The target is a bacterial aldehyde ferredoxin oxidoreductase C-terminal domain-containing protein.

Target sequence: MKHELWTEGEKSQTFCLSGPRGDSARGLLGPGAKLAWTCEASSYFEAMTKYYEYMGWGEYKSGFPEQDKKTYKELGWE

Starting nanobody (VHH), numbered sequentially along the chain: QVQLQESGGGLVQPGGSLRLSCAASGFTISDVNGSWVRQAPGEGREWVSVISKQGGATYYVDSVKGRFTIARDNVKNTLYLLMDSLKSDDTAVYYCAKYEVLIGFSFSIYWGQGTQVTVSS

A model of the two together, with the target as the first chain:
């Protein structure tokens, strides 16, 4: 599934799914928000791993790996 | 206006201690997840510690367990990182951040300005 990284200035970031599942997060963005990056991933864990790599933040270490390693197919979202 | 202001960094000898503070304004610190993230020279950012919102759990990266303590003072609206037994490898800019995991696996983060910690003899 496609994911979006939105920025508001240099200090604020929002990372969400494209499409309806990301609507709540996008609804919180101000008028100055910019779409900075997108990626494809099959799970939240994969998406966060790609996001961390894009940002240069090293390895994504999940607090809840059993939950966020479930694929979107396993969740019934695709 | 949301702000995070770090303080308490400085130069310290190996084995020394520091307390970092992160004063929050424009929101209530206990309503979000708080974190400390560090960036050593020429490296990416590393998550050091997390304290989850209200009644929350804590997390530490393995390299700081038993030496660092994250704490929250809801009266002062401030996040702390208590650093003991400091090592040269702890030298970095330390950022406080607030973050939220939102509906639909969404993630939102806001960063402070950073405070320099230097551990050198």
């Amino acid at each position: 599934m496609k994911h979006e990284l939105w920025t508001e200035g240099e200090k604020s970031q929002t990372f969400c799914l494209s499409g309806p599942r990301g609507d709540s997060a996008r609804g919180l963005l101000g008028p100055g928000a910019k779409l900075a990056w997108t990626c494809e991933a099959s799970s939240y864990f994969e998406a966060m791993t790609k996001y961390y790599e894009y940002m240069g933040w090293g390895e994504y270490k999940s607090g809840f790996p059993e939950q966020d390693k479930k694929t979107y197919k396993e969740l019934g979202w695709e | 206006q949301v702000q995070l202001q770090e303080s308490g960094g400085g130069l310290v000898q190996p084995g020394g201690s520091l307390r970092l503070s992160c004063a929050a304004s424009g929101f209530t610190i206990s309503d979000v997840n708080g974190s400390w993230v560090r960036q050593a020279p020429g490296e990416g950012r590393e998550w050091v510690s997390v304290i989850s919102k209200q009644g929350g759990a804590t997390y530490y990266v393995d390299s700081v367990k038993g030496r660092f303590t994250i704490a929250r003072d809801n009266v002062k609206n401030t996040l702390y990182l208590l650093m003991d037994s400091l090592k040269s490898d702890d030298t970095a800019v330390y950022y406080c951040a607030k973050y939220e995991v939102l509906i639909g696996f969404s993630f939102s983060i806001y960063w402070g300005q950073g405070t320099q910690v230097t551990v050198s003899s």

All structures and binding outcomes here are computed predictions, not measurements.

## Mutant 1: I103T/S106A

Swapping in I103T/S106A is predicted to leave binding about the same, so the starting design remains the running best. Both positions lie in the binder's CDR3 loop. Thr103, like isoleucine, only grazes target Arg21, and Ala106 rests against target Cys16 as serine does. The serine hydroxyl seems dispensable.

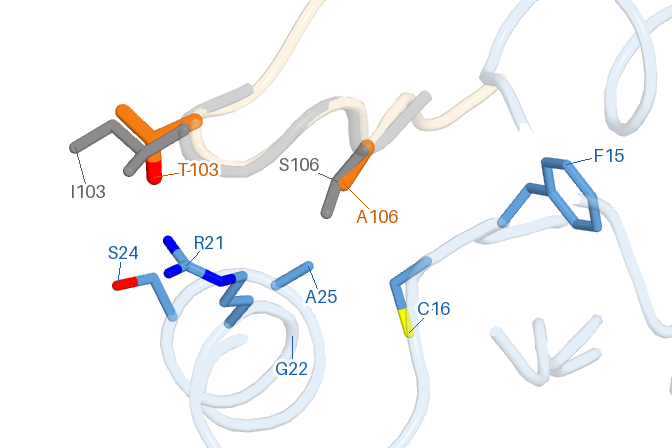
I103T/S106A near target Cys16, Arg21 and Ser24, with old side chains gray, new ones orange and target residues blue. Only one of the repeated predictions is pictured each time, with dashes for its possible hydrogen bonds; a bond that most other predictions lack is treated as absent in the text.

## Mutant 2: I103E/G104A

I103E/G104A may render the binder more potent, by prediction, and this mutant becomes the running best. Glu103 stays at the edge of the interface, while Ala104 settles against target Arg21 and Trp77, which glycine hardly reaches. The added methyl group plausibly fills a gap, and the acid may complement the nearby arginine, but their effects cannot be separated.

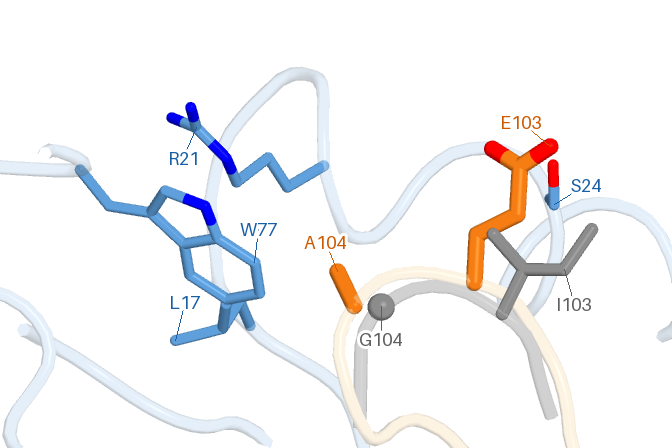
I103E/G104A beside target Leu17, Arg21, Ser24 and Trp77.

## Mutant 3: Y59I/F105W/Y110H

Y59I/F105W/Y110H in the binding loops disfavors predicted binding and is dropped. Binder Phe105 nestles among target Tyr44, Tyr72, Leu75 and Trp77. Tryptophan trades Tyr72 and Leu75 for the target's polar Gln67 and Asp68, suggesting that the larger ring fits poorly. Binder His110 also loses tyrosine's contact with target Ser12, while position 59, in CDR2, makes no lasting contact either way.

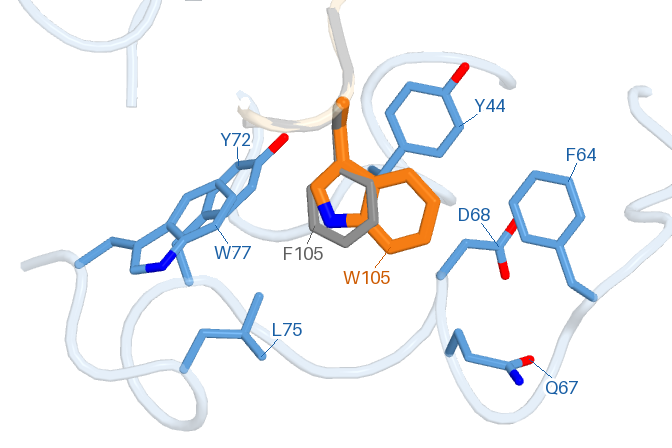
F105W among target Tyr44, Gln67, Asp68, Tyr72, Leu75 and Trp77.

## Mutant 4: Y59L/F107Y

Swapping in Y59L/F107Y is expected to leave a weaker binder, so the running best stands. In CDR3, Tyr107 keeps the backbone hydrogen bond to target Phe15 and the packing against target Met48 and Tyr51, but no longer packs against Phe15. Binder position 59 still has no stable contact. With both gains and losses elsewhere, the contacts do not identify the cause.

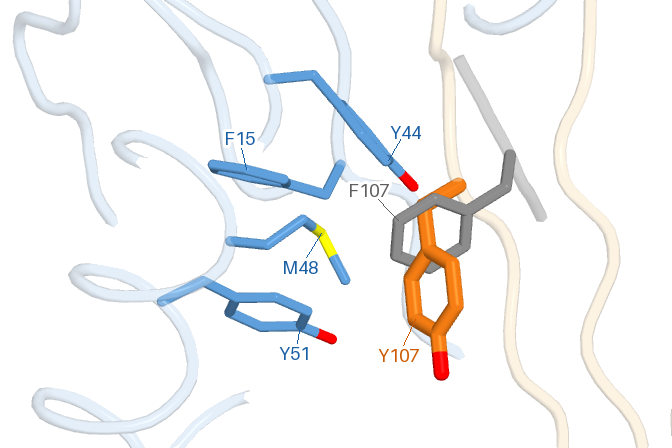
F107Y with target Phe15, Tyr44, Met48 and Tyr51.

## Mutant 5: E100Y/S106P

E100Y/S106P is predicted to render the binder far less potent and is discarded. In the running best, CDR3's Glu100 skims target Leu28 and Ser106 lies against target Cys16. The mutant cannot be placed reliably, so its contacts are unknown. Proline might distort the backbone beside binder Phe107, which pairs with a target strand, or the tyrosine might crowd the loop.

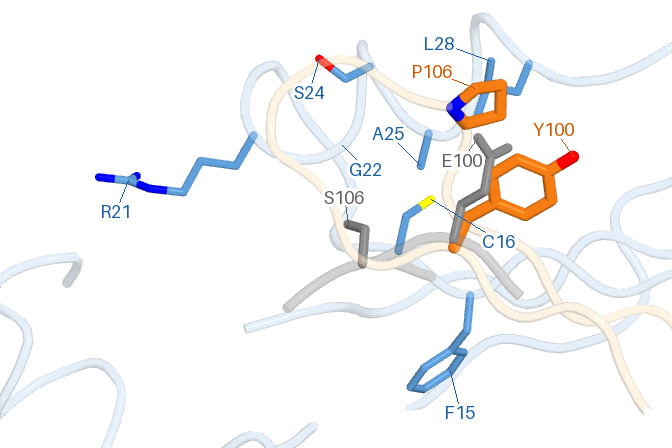
E100Y/S106P laid onto the running best's pose, near target Phe15, Cys16 and Leu28.

## Mutant 6: F107L/I109Q

F107L/I109Q within CDR3 strongly disfavors modelled binding and is not kept. Binder Phe107 and Ile109 form backbone hydrogen bonds with target Phe15 and Gln13, and their side chains pack against the same residues. No trustworthy complex emerges for the mutant. A smaller side chain at 107 and a polar one at 109 may remove hydrophobic support for this strand pairing.

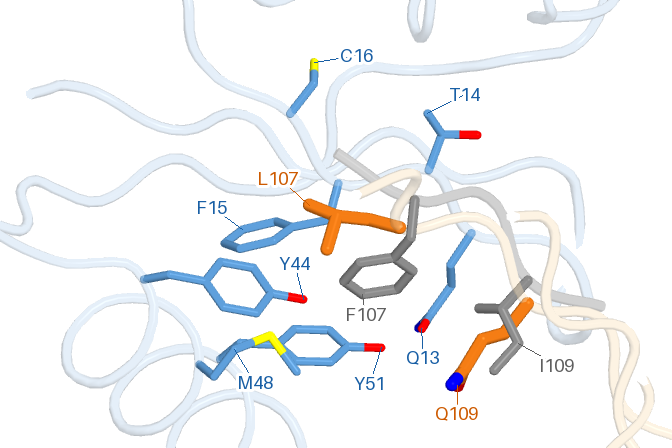
F107L/I109Q overlaid on the running best's pose, with target Gln13, Phe15, Met48 and Tyr51.

## Mutant 7: E103K/S108R/I109L

Swapping in E103K/S108R/I109L leaves an about equally good binder in the prediction, and the running best is unchanged. Where binder Ser108 makes only glancing contact, arginine forms a salt bridge with target Glu8 and a hydrogen bond with target Thr14. Binder Leu109 keeps the backbone bond to target Gln13 but loses the packing, and Lys103 remains peripheral. Gains and losses may cancel.

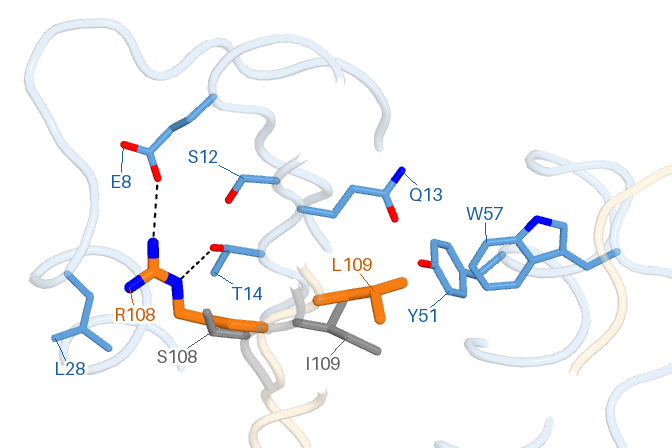
S108R/I109L near target Glu8, Gln13, Thr14 and Leu28.

## Mutant 8: L102R/F107Y

L102R/F107Y is computed to render the binder more potent, giving a new running best. In CDR3, Arg102 keeps leucine's contact with target Leu28 but gives up target Ala25. Tyr107 this time retains all of phenylalanine's packing partners, and binder Glu103 gains a hydrogen bond to target Ser24. Since F107Y also appears in the weaker mutant 4, the accompanying mutation evidently matters.

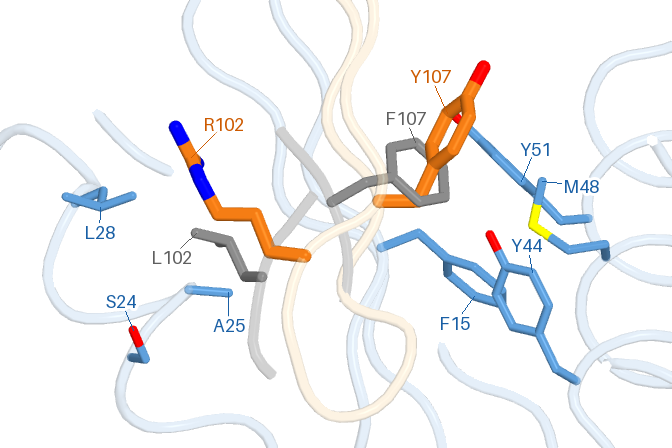
L102R/F107Y with target Phe15, Ala25, Leu28, Met48 and Tyr51.

## Mutant 9: V101P/F105G/S106A

V101P/F105G/S106A within CDR3 heavily disfavors predicted binding and is set aside. Pro101 loses valine's contact with target Phe64, and Gly105 loses the ring that meets target Tyr44 and Trp77. The binder adopts a different pose, with Gly105 and Ala106 against target Arg21. Losing an aromatic anchor is a likely cause, although proline may also reshape the loop.

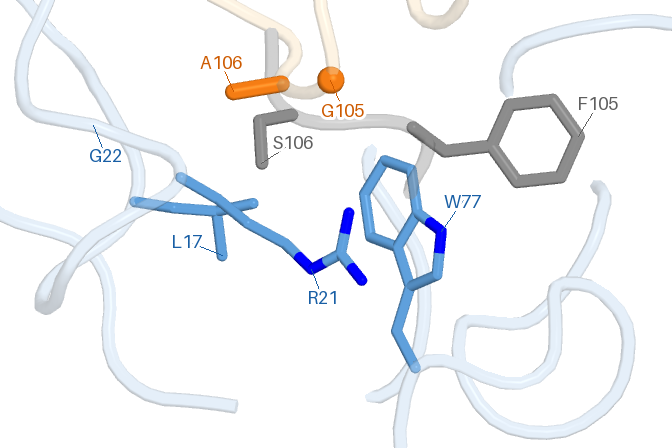
F105G/S106A with the old binder laid onto the new pose, near target Leu17, Arg21 and Trp77.

## Mutant 10: E100D/S106A

Swapping in E100D/S106A is predicted to leave a much weaker binder, and neither change is adopted. Beforehand, binder Glu100 has no persistent target contact and Ser106 only light ones; afterward, no reliable pose is found. The contacts do not explain this. S106A is tolerated in mutant 1, so suspicion falls on shortening Glu100, which might support the loop's shape.

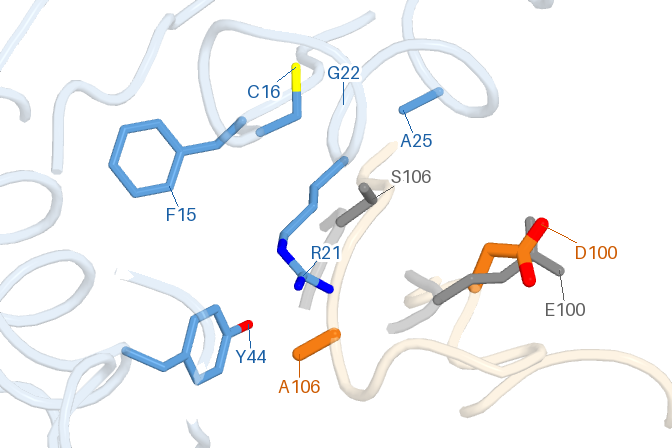
E100D/S106A placed on the running best's pose, near target Cys16, Arg21 and Tyr44.

## Mutant 11: Y59E/S106T/I109E

Y59E/S106T/I109E is expected to render the binder far less potent than the running best, which stays. Binder Tyr59 originally brushes target Lys61, Ser106 lies near target Cys16, and Ile109 pairs with target Gln13. The mutant's placement is uncertain. Burying a charge at 109 could be costly, but the other two mutations may contribute.

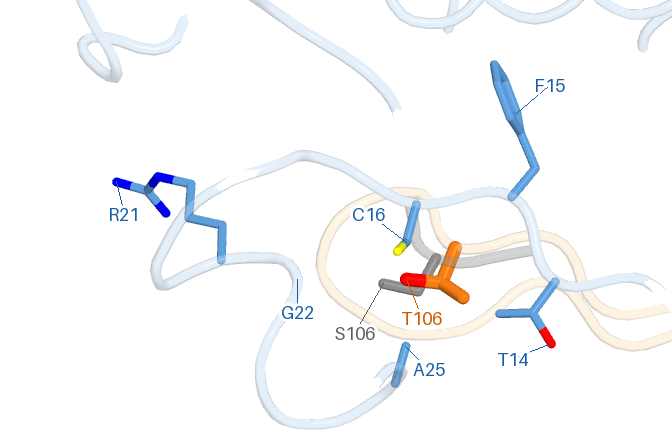
S106T beside target Thr14, Phe15, Cys16 and Ala25.

## Mutant 12: Q54N/A104D

Q54N/A104D in the binding loops has a roughly neutral influence on computed binding and is not carried forward. Position 54, in CDR2, makes no sustained contact in either form. Binder Asp104 loses alanine's packing against target Arg21 and Trp77, while neighboring Phe105 picks up target Tyr72 and Leu75, perhaps compensating.

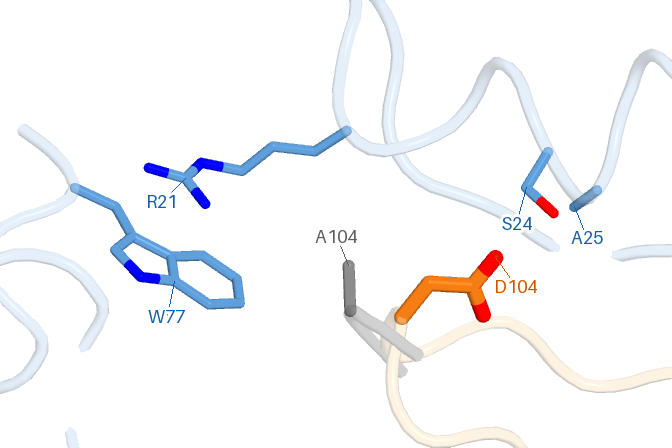
A104D near target Arg21, Ser24, Ala25 and Trp77.

## Mutant 13: R102I/Y110F

Swapping in R102I/Y110F leaves a weaker binder as modelled, so the running best holds. Binder Ile102 adds target Ser24 and Ala25 to the existing Leu28 contact, and Phe110 meets target Lys11 and Ser12 just as tyrosine does. These contacts do not account for the decline. The lost charge at 102 or hydroxyl at 110 may matter.

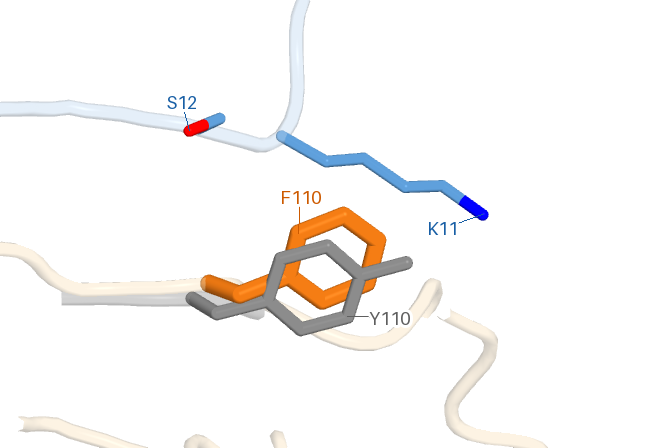
Y110F beside target Lys11 and Ser12.

## Mutant 14: Y107R/I109T

Y107R/I109T is predicted to render the binder much less potent and is dropped. Binder Tyr107 lies against target Phe15, Met48 and Tyr51, and Ile109 pairs with target Gln13, but the mutant yields no dependable pose. Arginine probably suits that hydrophobic patch poorly, and threonine offers less nonpolar surface. As in mutant 6, the two effects are entangled.

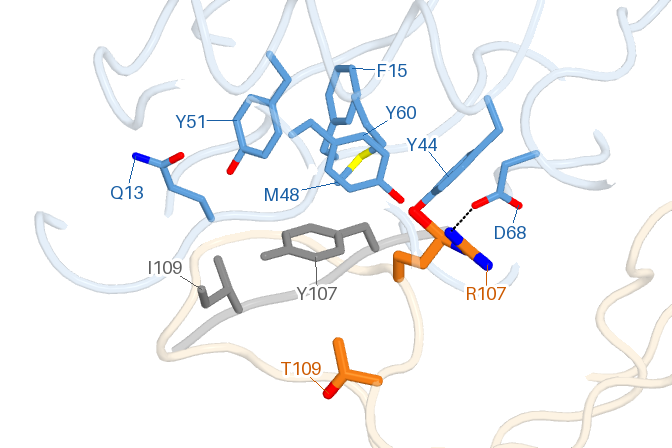
Y107R/I109T laid onto the running best's pose, with target Gln13, Phe15, Met48 and Tyr51.

## Mutant 15: R102K/A104D/S106A

R102K/A104D/S106A within CDR3 favors predicted binding, and all three mutations enter the running best. Asp104 retains alanine's packing against target Arg21 and Trp77 and adds a salt bridge to that arginine. Binder Lys102 loosens the contact with target Leu28, Ala106 touches only lightly, and Phe105 gains target Tyr72. The salt bridge is an appealing explanation, but A104D forms none in mutant 12, so it may depend on the neighboring changes.

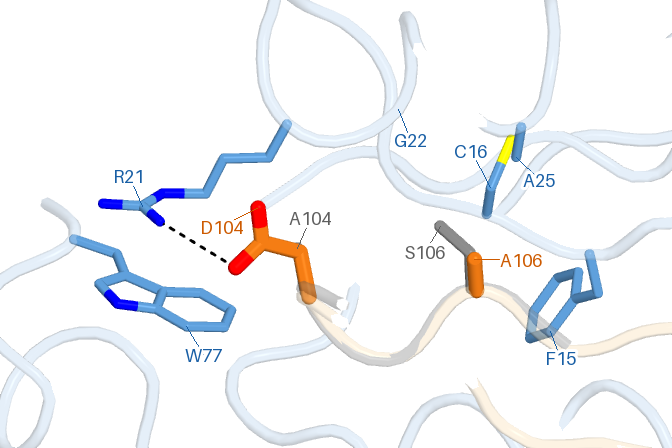
A104D/S106A with target Phe15, Cys16, Arg21 and Trp77.

## Mutant 16: D104I/I109S

Swapping in D104I/I109S is expected to leave a far weaker binder, and the running best is retained. Isoleucine cannot reproduce Asp104's salt bridge to target Arg21, and serine is a poor substitute for Ile109's packing against target Gln13 and Trp57. Either loss could matter, though the mutant gives no reliable complex to inspect.

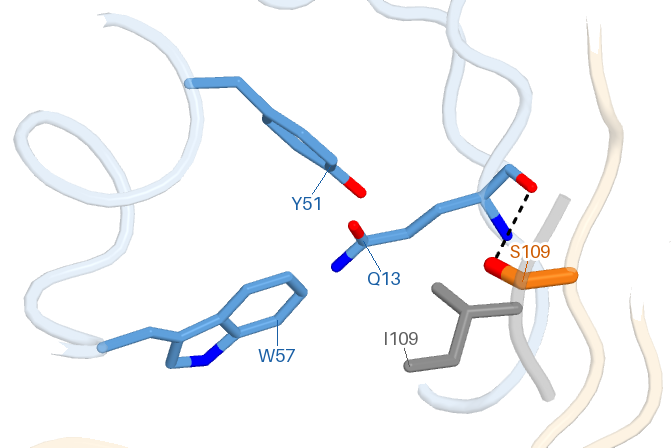
I109S near target Gln13, Tyr51 and Trp57.

## What the target wants

The overall best is mutant 15, which carries L102K/I103E/G104D/S106A/F107Y relative to the start and is predicted to bind far better.

Final sequence: QVQLQESGGGLVQPGGSLRLSCAASGFTISDVNGSWVRQAPGEGREWVSVISKQGGATYYVDSVKGRFTIARDNVKNTLYLLMDSLKSDDTAVYYCAKYEVKEDFAYSIYWGQGTQVTVSS

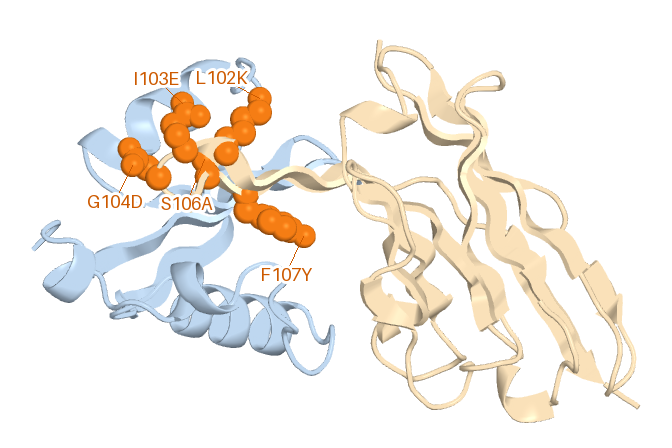
The whole final complex, with the target pale blue, the binder pale orange and side chains that differ from the start as orange spheres.

The predictions favor a binder that pairs with the target's strand, through backbone hydrogen bonds from binder positions 107, 109 and 111 to target Phe15, Gln13 and Lys11. Position 107 suits phenylalanine or tyrosine, and 109 suits isoleucine or leucine. Binder Tyr110 covers target Lys11 and Ser12, while framework Arg45, Trp47 and Trp111 gather around target Trp57.

Earlier in CDR3, the predictions favor phenylalanine at 105 among the target's aromatic rings, and alanine or, in a suitable setting, aspartate at 104 beside target Arg21. A small residue fits at 106, and a basic one at 102 accompanies two improvements.

They argue against polar or charged residues at 109, nonaromatic residues at 107, glycine or tryptophan at 105, prolines within CDR3, and replacing Glu100. Each warning comes from combined mutations, and the most consistent is to keep binder position 109 hydrophobic.